Reshaping a nanobody interface with 6-phosphogluconate dehydrogenase

The target is the NAD(+)-dependent 6-phosphogluconate dehydrogenase (gndA) of Haloferax volcanii: MQLGVIGLGRMGRIVVDRVLDAGHEVVAFDLSAEAVAAAADAGAEPADSVADLVDRLGDDKRIWLMVPAGDAVDATLDDLDPHLDGDDVVVDGGNSHFEESVRRAEACSAAYLDCGTSGGPAGAELGFSLMVGGPQWAYDELTPVFDAVATGPDGHGHMGDSGSGHYVKMVHNGVEYALMQAYGEGFELLAEGRYDLDLESVAKTWNNGAVIRSWLLELCEEAFREEGSDLGDVDDHVAGGSTGTWTVQEALEQEVPVPLIYQSLAERFGSRADDRFSRRLANRLRYGFGRHEVARKDD

The starting binder is a nanobody of 127 residues: QVQLVETGGGLVQPGGSLRLSCTASGFTFSKYAMNWVRQAPGKGLEWLSRISWSGGSTYYADSVKGRFTISRDNAKNTLYLQMNSLQPDDTAVYFCARTTYKENPWTGYSTYSFDSWGQGTQVTVSS

Backbone model:
Amino acid sequence: MQLGVIGLGRMGRIVVDRVLDAGHEVVAFDLSAEAVAAAADAGAEPADSVADLVDRLGDDKRIWLMVPAGDAVDATLDDLDPHLDGDDVVVDGGNSHFEESVRRAEACSAAYLDCGTSGGPAGAELGFSLMVGGPQWAYDELTPVFDAVATGPDGHGHMGDSGSGHYVKMVHNGVEYALMQAYGEGFELLAEGRYDLDLESVAKTWNNGAVIRSWLLELCEEAFREEGSDLGDVDDHVAGGSTGTWTVQEALEQEVPVPLIYQSLAERFGSRADDRFSRRLANRLRYGFGRHEVARKDD
Amino acid sequence: QVQLVETGGGLVQPGGSLRLSCTASGFTFSKYAMNWVRQAPGKGLEWLSRISWSGGSTYYADSVKGRFTISRDNAKNTLYLQMNSLQPDDTAVYFCARTTYKENPWTGYSTYSFDSWGQGTQVTVSS
Repeated sequence: MQLGVIGLGRMGRIVVDRVLDAGHEVVAFDLSAEAVAAAADAGAEPADSVADLVDRLGDDKRIWLMVPAGDAVDATLDDLDPHLDGDDVVVDGGNSHFEESVRRAEACSAAYLDCGTSGGPAGAELGFSLMVGGPQWAYDELTPVFDAVATGPDGHGHMGDSGSGHYVKMVHNGVEYALMQAYGEGFELLAEGRYDLDLESVAKTWNNGAVIRSWLLELCEEAFREEGSDLGDVDDHVAGGSTGTWTVQEALEQEVPVPLIYQSLAERFGSRADDRFSRRLANRLRYGFGRHEVARKDD
Repeated sequence: QVQLVETGGGLVQPGGSLRLSCTASGFTFSKYAMNWVRQAPGKGLEWLSRISWSGGSTYYADSVKGRFTISRDNAKNTLYLQMNSLQPDDTAVYFCARTTYKENPWTGYSTYSFDSWGQGTQVTVSS
């Protein structure tokens, strides 16, 4: 099958390379000529614009977008839409909020598939987990491409209507936050507890037969191997949180309780503050009736 | 030693037009997407427009769509911004900037970023 790919960053190149390895043809475009040339060296047909990419595709165009989330997706769709009709399919493999994907599906002249993509840079070797929303017929049409990009035949699935792919991916990331927090708390207890433990060895043992085995736990083992059980000088500031925030916002809107996901997001926010007003007030309140001293800054 | 030098700024009356140029050196200009960005007094940076390496694809912020036109001449290593129907709120320092990707190493997803830009040129729209 012939696939257009627009956006040739790390993730877009993985899509190109895997689709080519499966024996499909790729027409590739990116804002960077260097990225296009690299894709061409791998066997893709280079295009010098979105219009040129479309001209090189046959009837019933199949186009995979791997551009930055936000305005870049809308700009690319504006560039594409004059060339599209209802027999064409556009896959948004980016990291958009699901409501943006619903809006884009309604506005797009082609069938629009929102594809939540999990696996990060490891997808080059392992393939991705793909969570796809949109029309069933468009999903079925793209199955040969999803087979190539995914980790295996079970590594992709049709989640439901437009937006459901990015929605399921969003919730996946919320669960990921909760799992990371749970592992973090468990290893902290082991590190600060009563025994002198080799945490790499603990993580390895757990990941070889225990019910909590996971890819995340494999990454814990790697972290302890590389940094030591005390994590060296790794900082306790945890960045990010946008998809976790989206998950909690959706849960509040639907009145579905997600206390573990919510608490994990709150722990990330707390990790960024080093002078908490709430703690200062709590400290002051402890010096209530009958006490005259309170711990002061720089005392 | 990437260098980007903006020229063509100045004072213009409301409703007027101005053409900015950005001359590039120290890199292969024809291999990069390029941008125009502005900073109004006391404000943050506002992205305005982007053009692909070949010039075949152009993109605009809603605030300037229909009034501004980005173009490039790869033979002259020069980026242009044609600004029409200028208004007082277009008053700003205008920068050209070279596109790069800023990658999240965990997820692999990218955002567009700028790895090089010039000193800027002042555009003042005043009656």

The site includes target residues G9 to M11, F29 to A33, D48 to V50, M66 to D79 and G93 to N95. The nanobody's CDR1 and CDR2 loops gather around target L31, while CDR3 reaches toward target R10, P68 and N95. Numbering is sequential along each chain and follows no antibody scheme. All structures and outcomes are model predictions, untested by experiment. Each round is compared with the working design, initially the starting nanobody.

In round 1, the binder variant R50L, W106E, S110V is predicted to be affinity-enhancing and becomes the working design. In CDR2, leucine keeps arginine's contact with target L31 without bringing a charge to that nonpolar side chain. In CDR3, valine rests against target P68, which serine only grazed. Binder W106 gives up a hydrogen bond to target E176 and contacts with M180, L216 and L219, while binder Y59 gains a hydrogen bond to target D79. Better nonpolar matching may explain the gain, but no replacement is isolated.

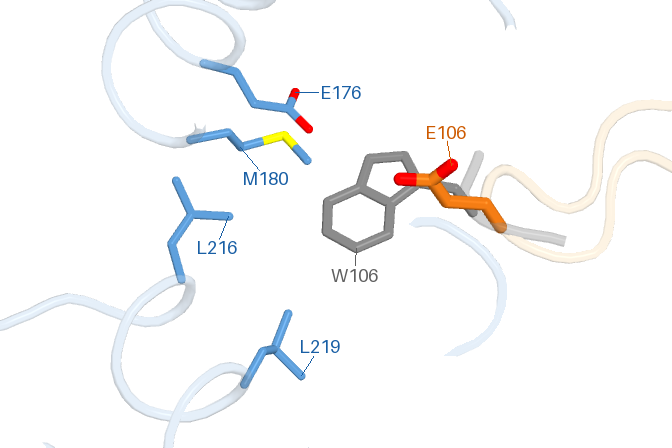
W106E near target E176, M180, L216 and L219, with the old side chain gray, the new one orange and target residues blue. In every panel, a dashed line is a polar contact in that particular model; the text counts only contacts that most of the models share.

The V110I, S113T variant of round 2 is expected to keep about the same affinity and is not adopted. The larger isoleucine retains target P68 and also reaches G9, with no evident benefit here. Binder position 113, also in CDR3, makes no lasting contact as either residue.

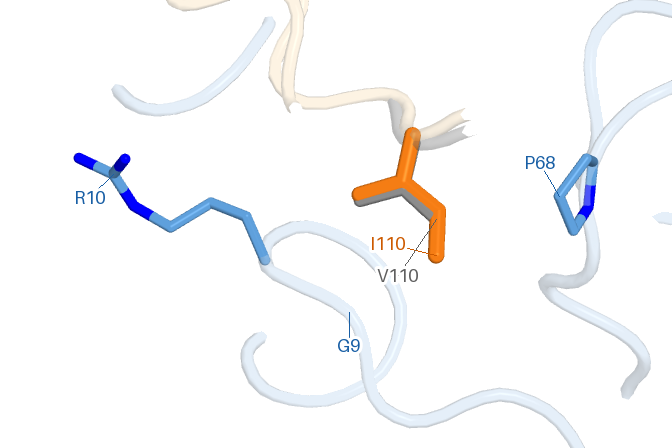
V110I beside target G9, R10 and P68.

As for N104D, P105E and S116V in round 3, the modelled nanobody ends up binding about as well as before, so the working design stands. Of these CDR3 positions, 104 and 116 make no stable contact, and the glutamate at 105 only brushes target R10 and P121. The added negative charges find no firm partner.

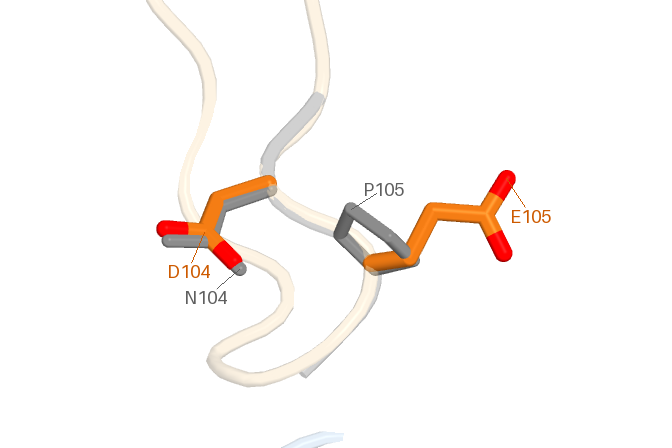
P105E and N104D, with no target residue near enough to be drawn.

Round 4's variant, K31Y, S113T, S116V, is computed to be affinity-preserving and is set aside. The CDR1 tyrosine adds contact with target E34 and keeps the hydrogen bond to target A33, which joins the two backbones and needs no particular side chain. The other two replacements do not engage the target.

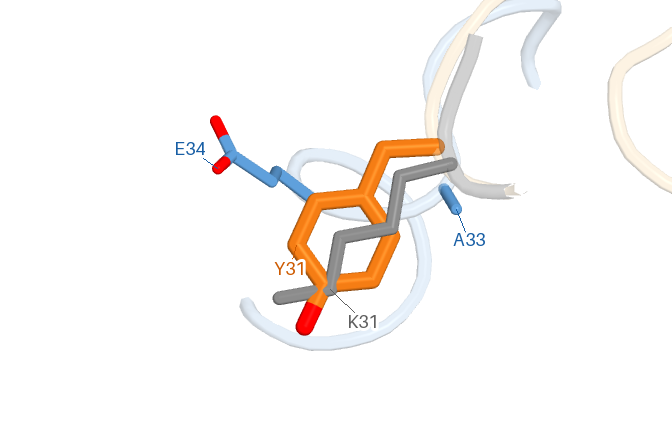
K31Y beside target A33 and E34.

In round 5, the E106F, T107E, V110S variant is predicted to lose a great deal of affinity and is discarded. Serine gives up valine's close fit against target P68, and binder Y109 loses its hydrogen bond to the backbone of target G93. The phenylalanine only skims target G120 and P121, while the new glutamate lies loosely near target N95, K169 and N173 without a salt bridge. Both the looser fit and an unpaired charge could contribute.

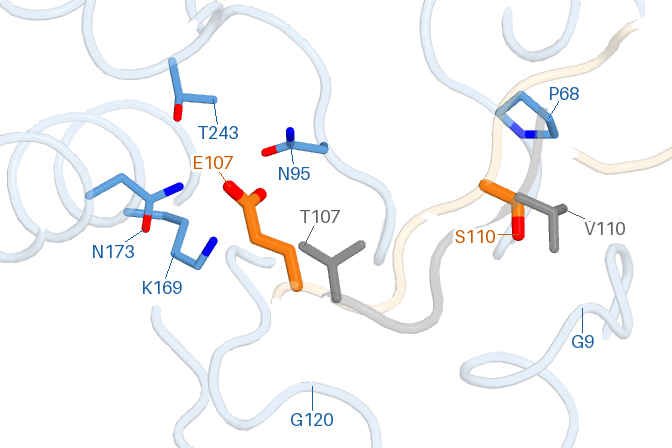
T107E and V110S with target G9, P68, N95, G120, K169, N173 and T243.

With L50R, V110S and T111Y in round 6, the nanobody ends up binding far worse in the model, and none is kept. Arginine retains only marginal contact with target L31, serine again loosens the fit at target P68, and tyrosine at binder position 111 engages that proline no more than threonine did. This loss and the previous one share V110S, which suggests that serine is too small or polar here, although it is never changed alone.

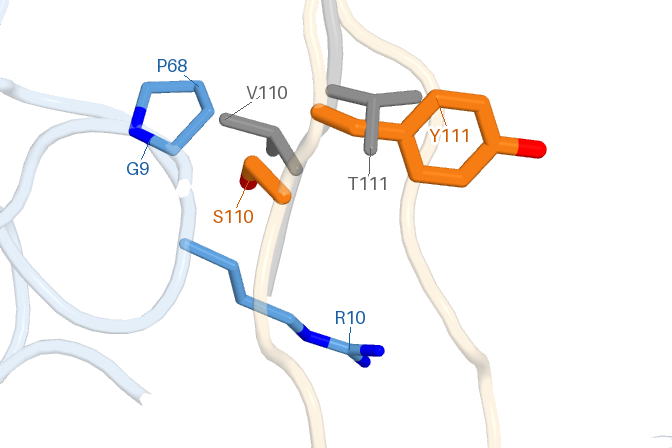
V110S and T111Y near target G9, R10 and P68.

Variant V110I, S116Y in round 7 is predicted to be slightly affinity-enhancing, and both replacements enter the working design. Isoleucine again spans target G9 and P68, and binder Y101 gains a hydrogen bond to the backbone of target S32. Because V110I brought no gain in round 2 and binder Y116 has no lasting target contact, the source of this small improvement is uncertain.

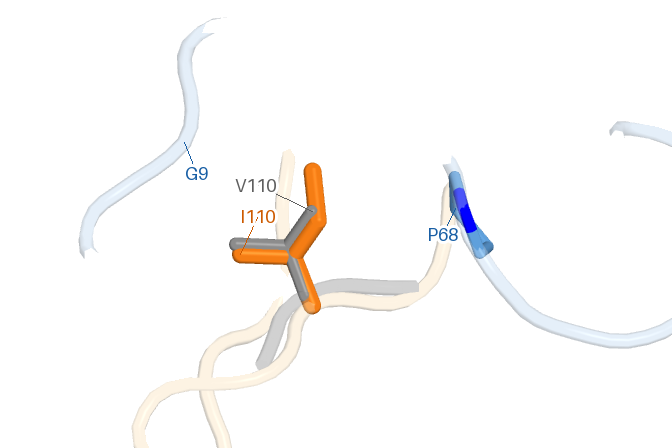
V110I with target G9 and P68.

The K102T, I110V variant of round 8 is expected to lose a little affinity and is dropped. Shortening isoleucine to valine removes the contact with target G9 but preserves that with P68. Binder position 102 makes no stable contact either way, so the shorter reach is a plausible but unproven cause.

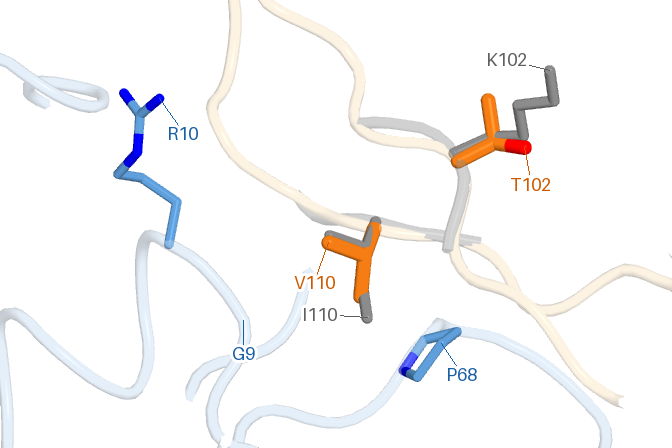
I110V and K102T, shown with target G9, R10 and P68.

As for Y101F, Y109W and S113T in round 9, predicted binding ends up worse, and the working design is unchanged. Without its hydroxyl, binder residue 101 loses hydrogen bonds to target D30 and the S32 backbone, and lies against L31 and S32. Tryptophan at binder position 109 keeps the contacts with target M11, M66, G94 and N95 but loses the bond to G93. Binder S57 also loses its bond to the target V50 backbone. These missing polar interactions probably account for the decline, though their shares cannot be separated.

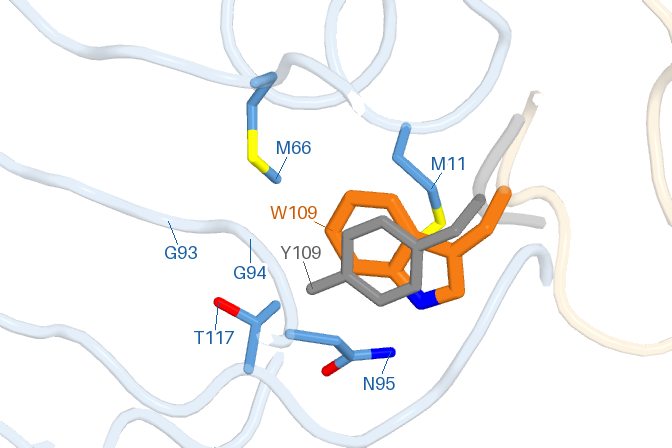
Y109W among target M11, M66, G93, G94, N95 and T117.

In round 10, variant T58K, I110V, Y116V is modelled as affinity-preserving and is not carried forward. Binder positions 58, in CDR2, and 116 have no persistent target partner. Valine again gives up target G9, and binder Y101 loses its hold on target S32. The difference between valine and isoleucine at 110 therefore appears small at most.

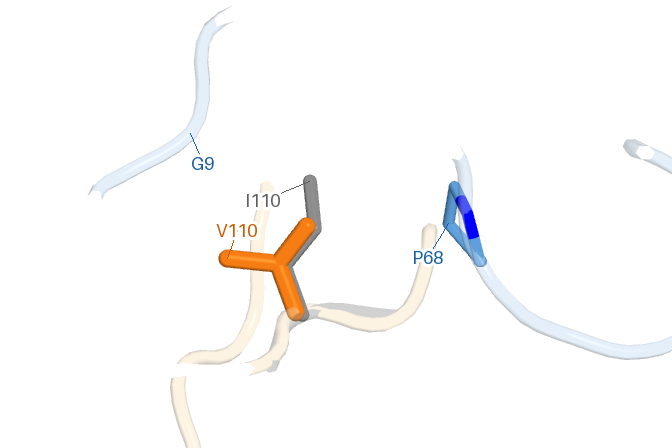
I110V next to target G9 and P68.

The A33S, T99L, I110R, S113T variant of round 11 is predicted to gain slightly in affinity and becomes the working design. Serine in CDR1 exchanges a nonpolar contact with target L31 for a hydrogen bond to its backbone, while leucine in CDR3 meets L31 where threonine did not. Arginine trades target P68 for a salt bridge with D30 and still lies against G9. Elsewhere, binder W53 adds contacts with target F29 and V36, binder K31 loses its backbone bond, and binder Y101 withdraws from target D30. Charge pairing and fuller coverage of target L31 may both help, but neither can be credited alone.

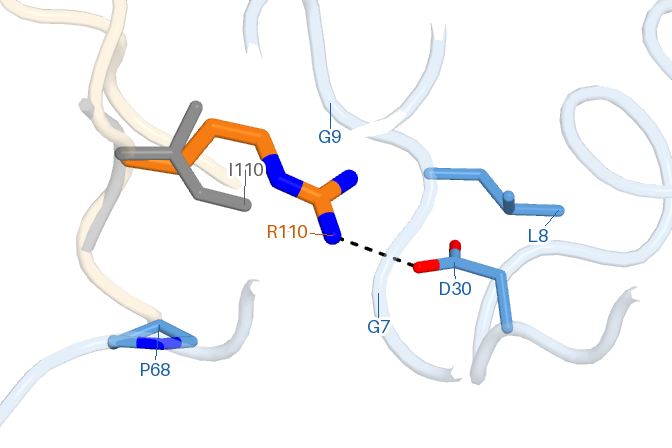
I110R with target G7, L8, G9, D30 and P68.

With Y101F and Y116V in round 12, computed binding ends up about as before, and neither is retained. Binder Y101 now only grazes target S32, whereas phenylalanine settles against L31 and S32. Binder position 116 remains out of contact. Unlike in round 9, the tyrosine has no hydrogen bond to lose, so its hydroxyl may be dispensable once binder R110 pairs with target D30.

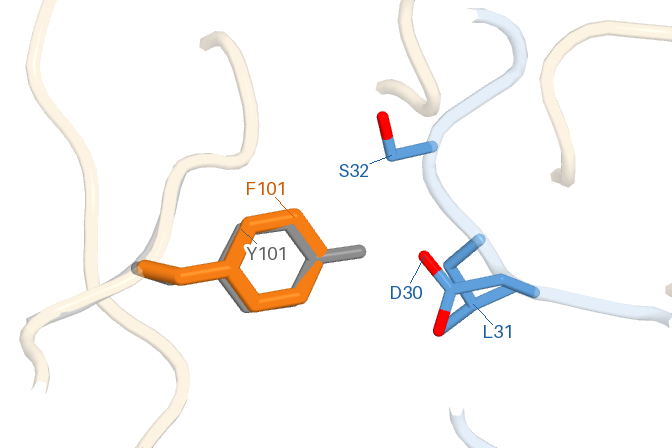
Y101F beside target D30, L31 and S32.

Round 13's variant, S33A, Y59W, Y101F, is predicted to be affinity-preserving, leaving the working design in place. Tryptophan in CDR2 exchanges tyrosine's hydrogen bond to target D79 for one to the A75 backbone, and it reaches target L31, as do the new alanine and phenylalanine. The backbone bond made by binder S33 disappears, binder L50 loses target L31, and binder S57 loses its bond to target D79. The gains and losses seem to cancel.

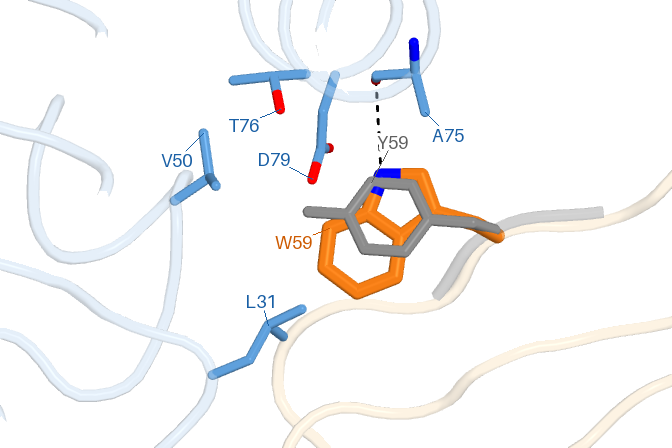
Y59W with target L31, V50, A75, T76 and D79.

The S33A, Y101F, Y109W variant of round 14 is expected to keep roughly the working design's affinity and is not adopted. Alanine only brushes target L31, phenylalanine meets L31 and S32, and tryptophan again occupies the target M11 and M66 patch without bonding to G93. Both aromatic replacements were part of the loss in round 9, so their cost appears to depend on the surrounding residues.

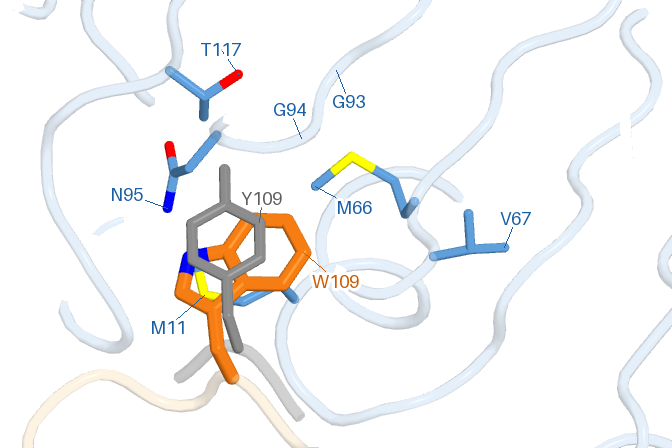
Y109W among target M11, M66, V67, G93, G94, N95 and T117.

As for S33A, E106W and Y116V in round 15, the modelled nanobody ends up binding slightly worse, and the variant is dropped. Alanine replaces serine's hydrogen bond to target L31 with nonpolar contact. Where glutamate hardly met the target, tryptophan regains the bond to E176 and contacts with L216 and L219, and binder K31 recovers its backbone bond. The contacts do not explain the decline, particularly as S33A and Y116V were each tolerated in other combinations.

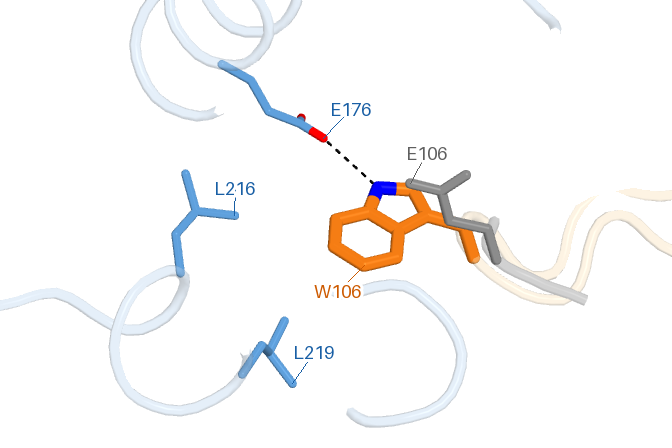
E106W near target E176, L216 and L219.

The best design overall is that of round 11, which is predicted to bind far better than the starting nanobody. It carries A33S, R50L, T99L, W106E, S110R, S113T and S116Y: QVQLVETGGGLVQPGGSLRLSCTASGFTFSKYSMNWVRQAPGKGLEWLSLISWSGGSTYYADSVKGRFTISRDNAKNTLYLQMNSLQPDDTAVYFCARLTYKENPETGYRTYTFDYWGQGTQVTVSS

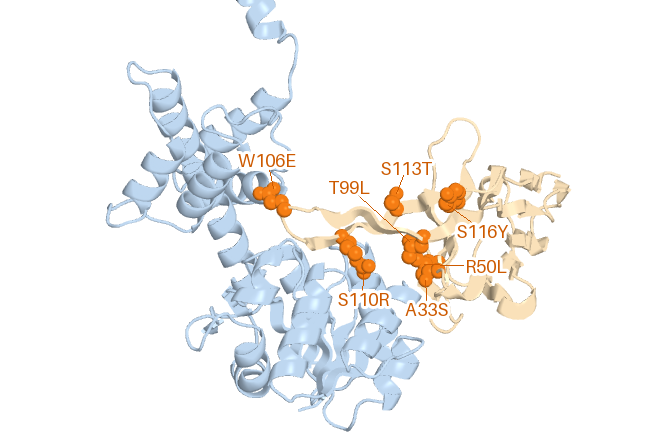
The final complex, with the target pale blue, the binder pale orange and side chains that differ from the start as orange spheres.

The predictions favor a binder that surrounds target L31 with nonpolar and aromatic side chains, here L50, W53, L99 and Y112. Small polar residues supply hydrogen bonds, with binder S33, S54 and S57 meeting the target backbone at L31, D48 and V50, respectively, while binder S57 and Y59 bond to target D79. In CDR3, acidic E103 pairs with target R10, and an aromatic residue at 109 covers target M11, M66, G94 and N95. Binder position 110 is best served by valine or isoleucine against target P68, or by arginine paired with target D30.

The predictions argue against serine at binder position 110, present in both large losses, and less clearly against arginine at 50 or glutamate at 107. They also suggest keeping the hydroxyl of binder Y101 unless another residue engages target D30. Extra contact is not enough in itself, since variants with tyrosine at binder position 31 or tryptophan at 106 reach more of the target with no predicted gain in affinity.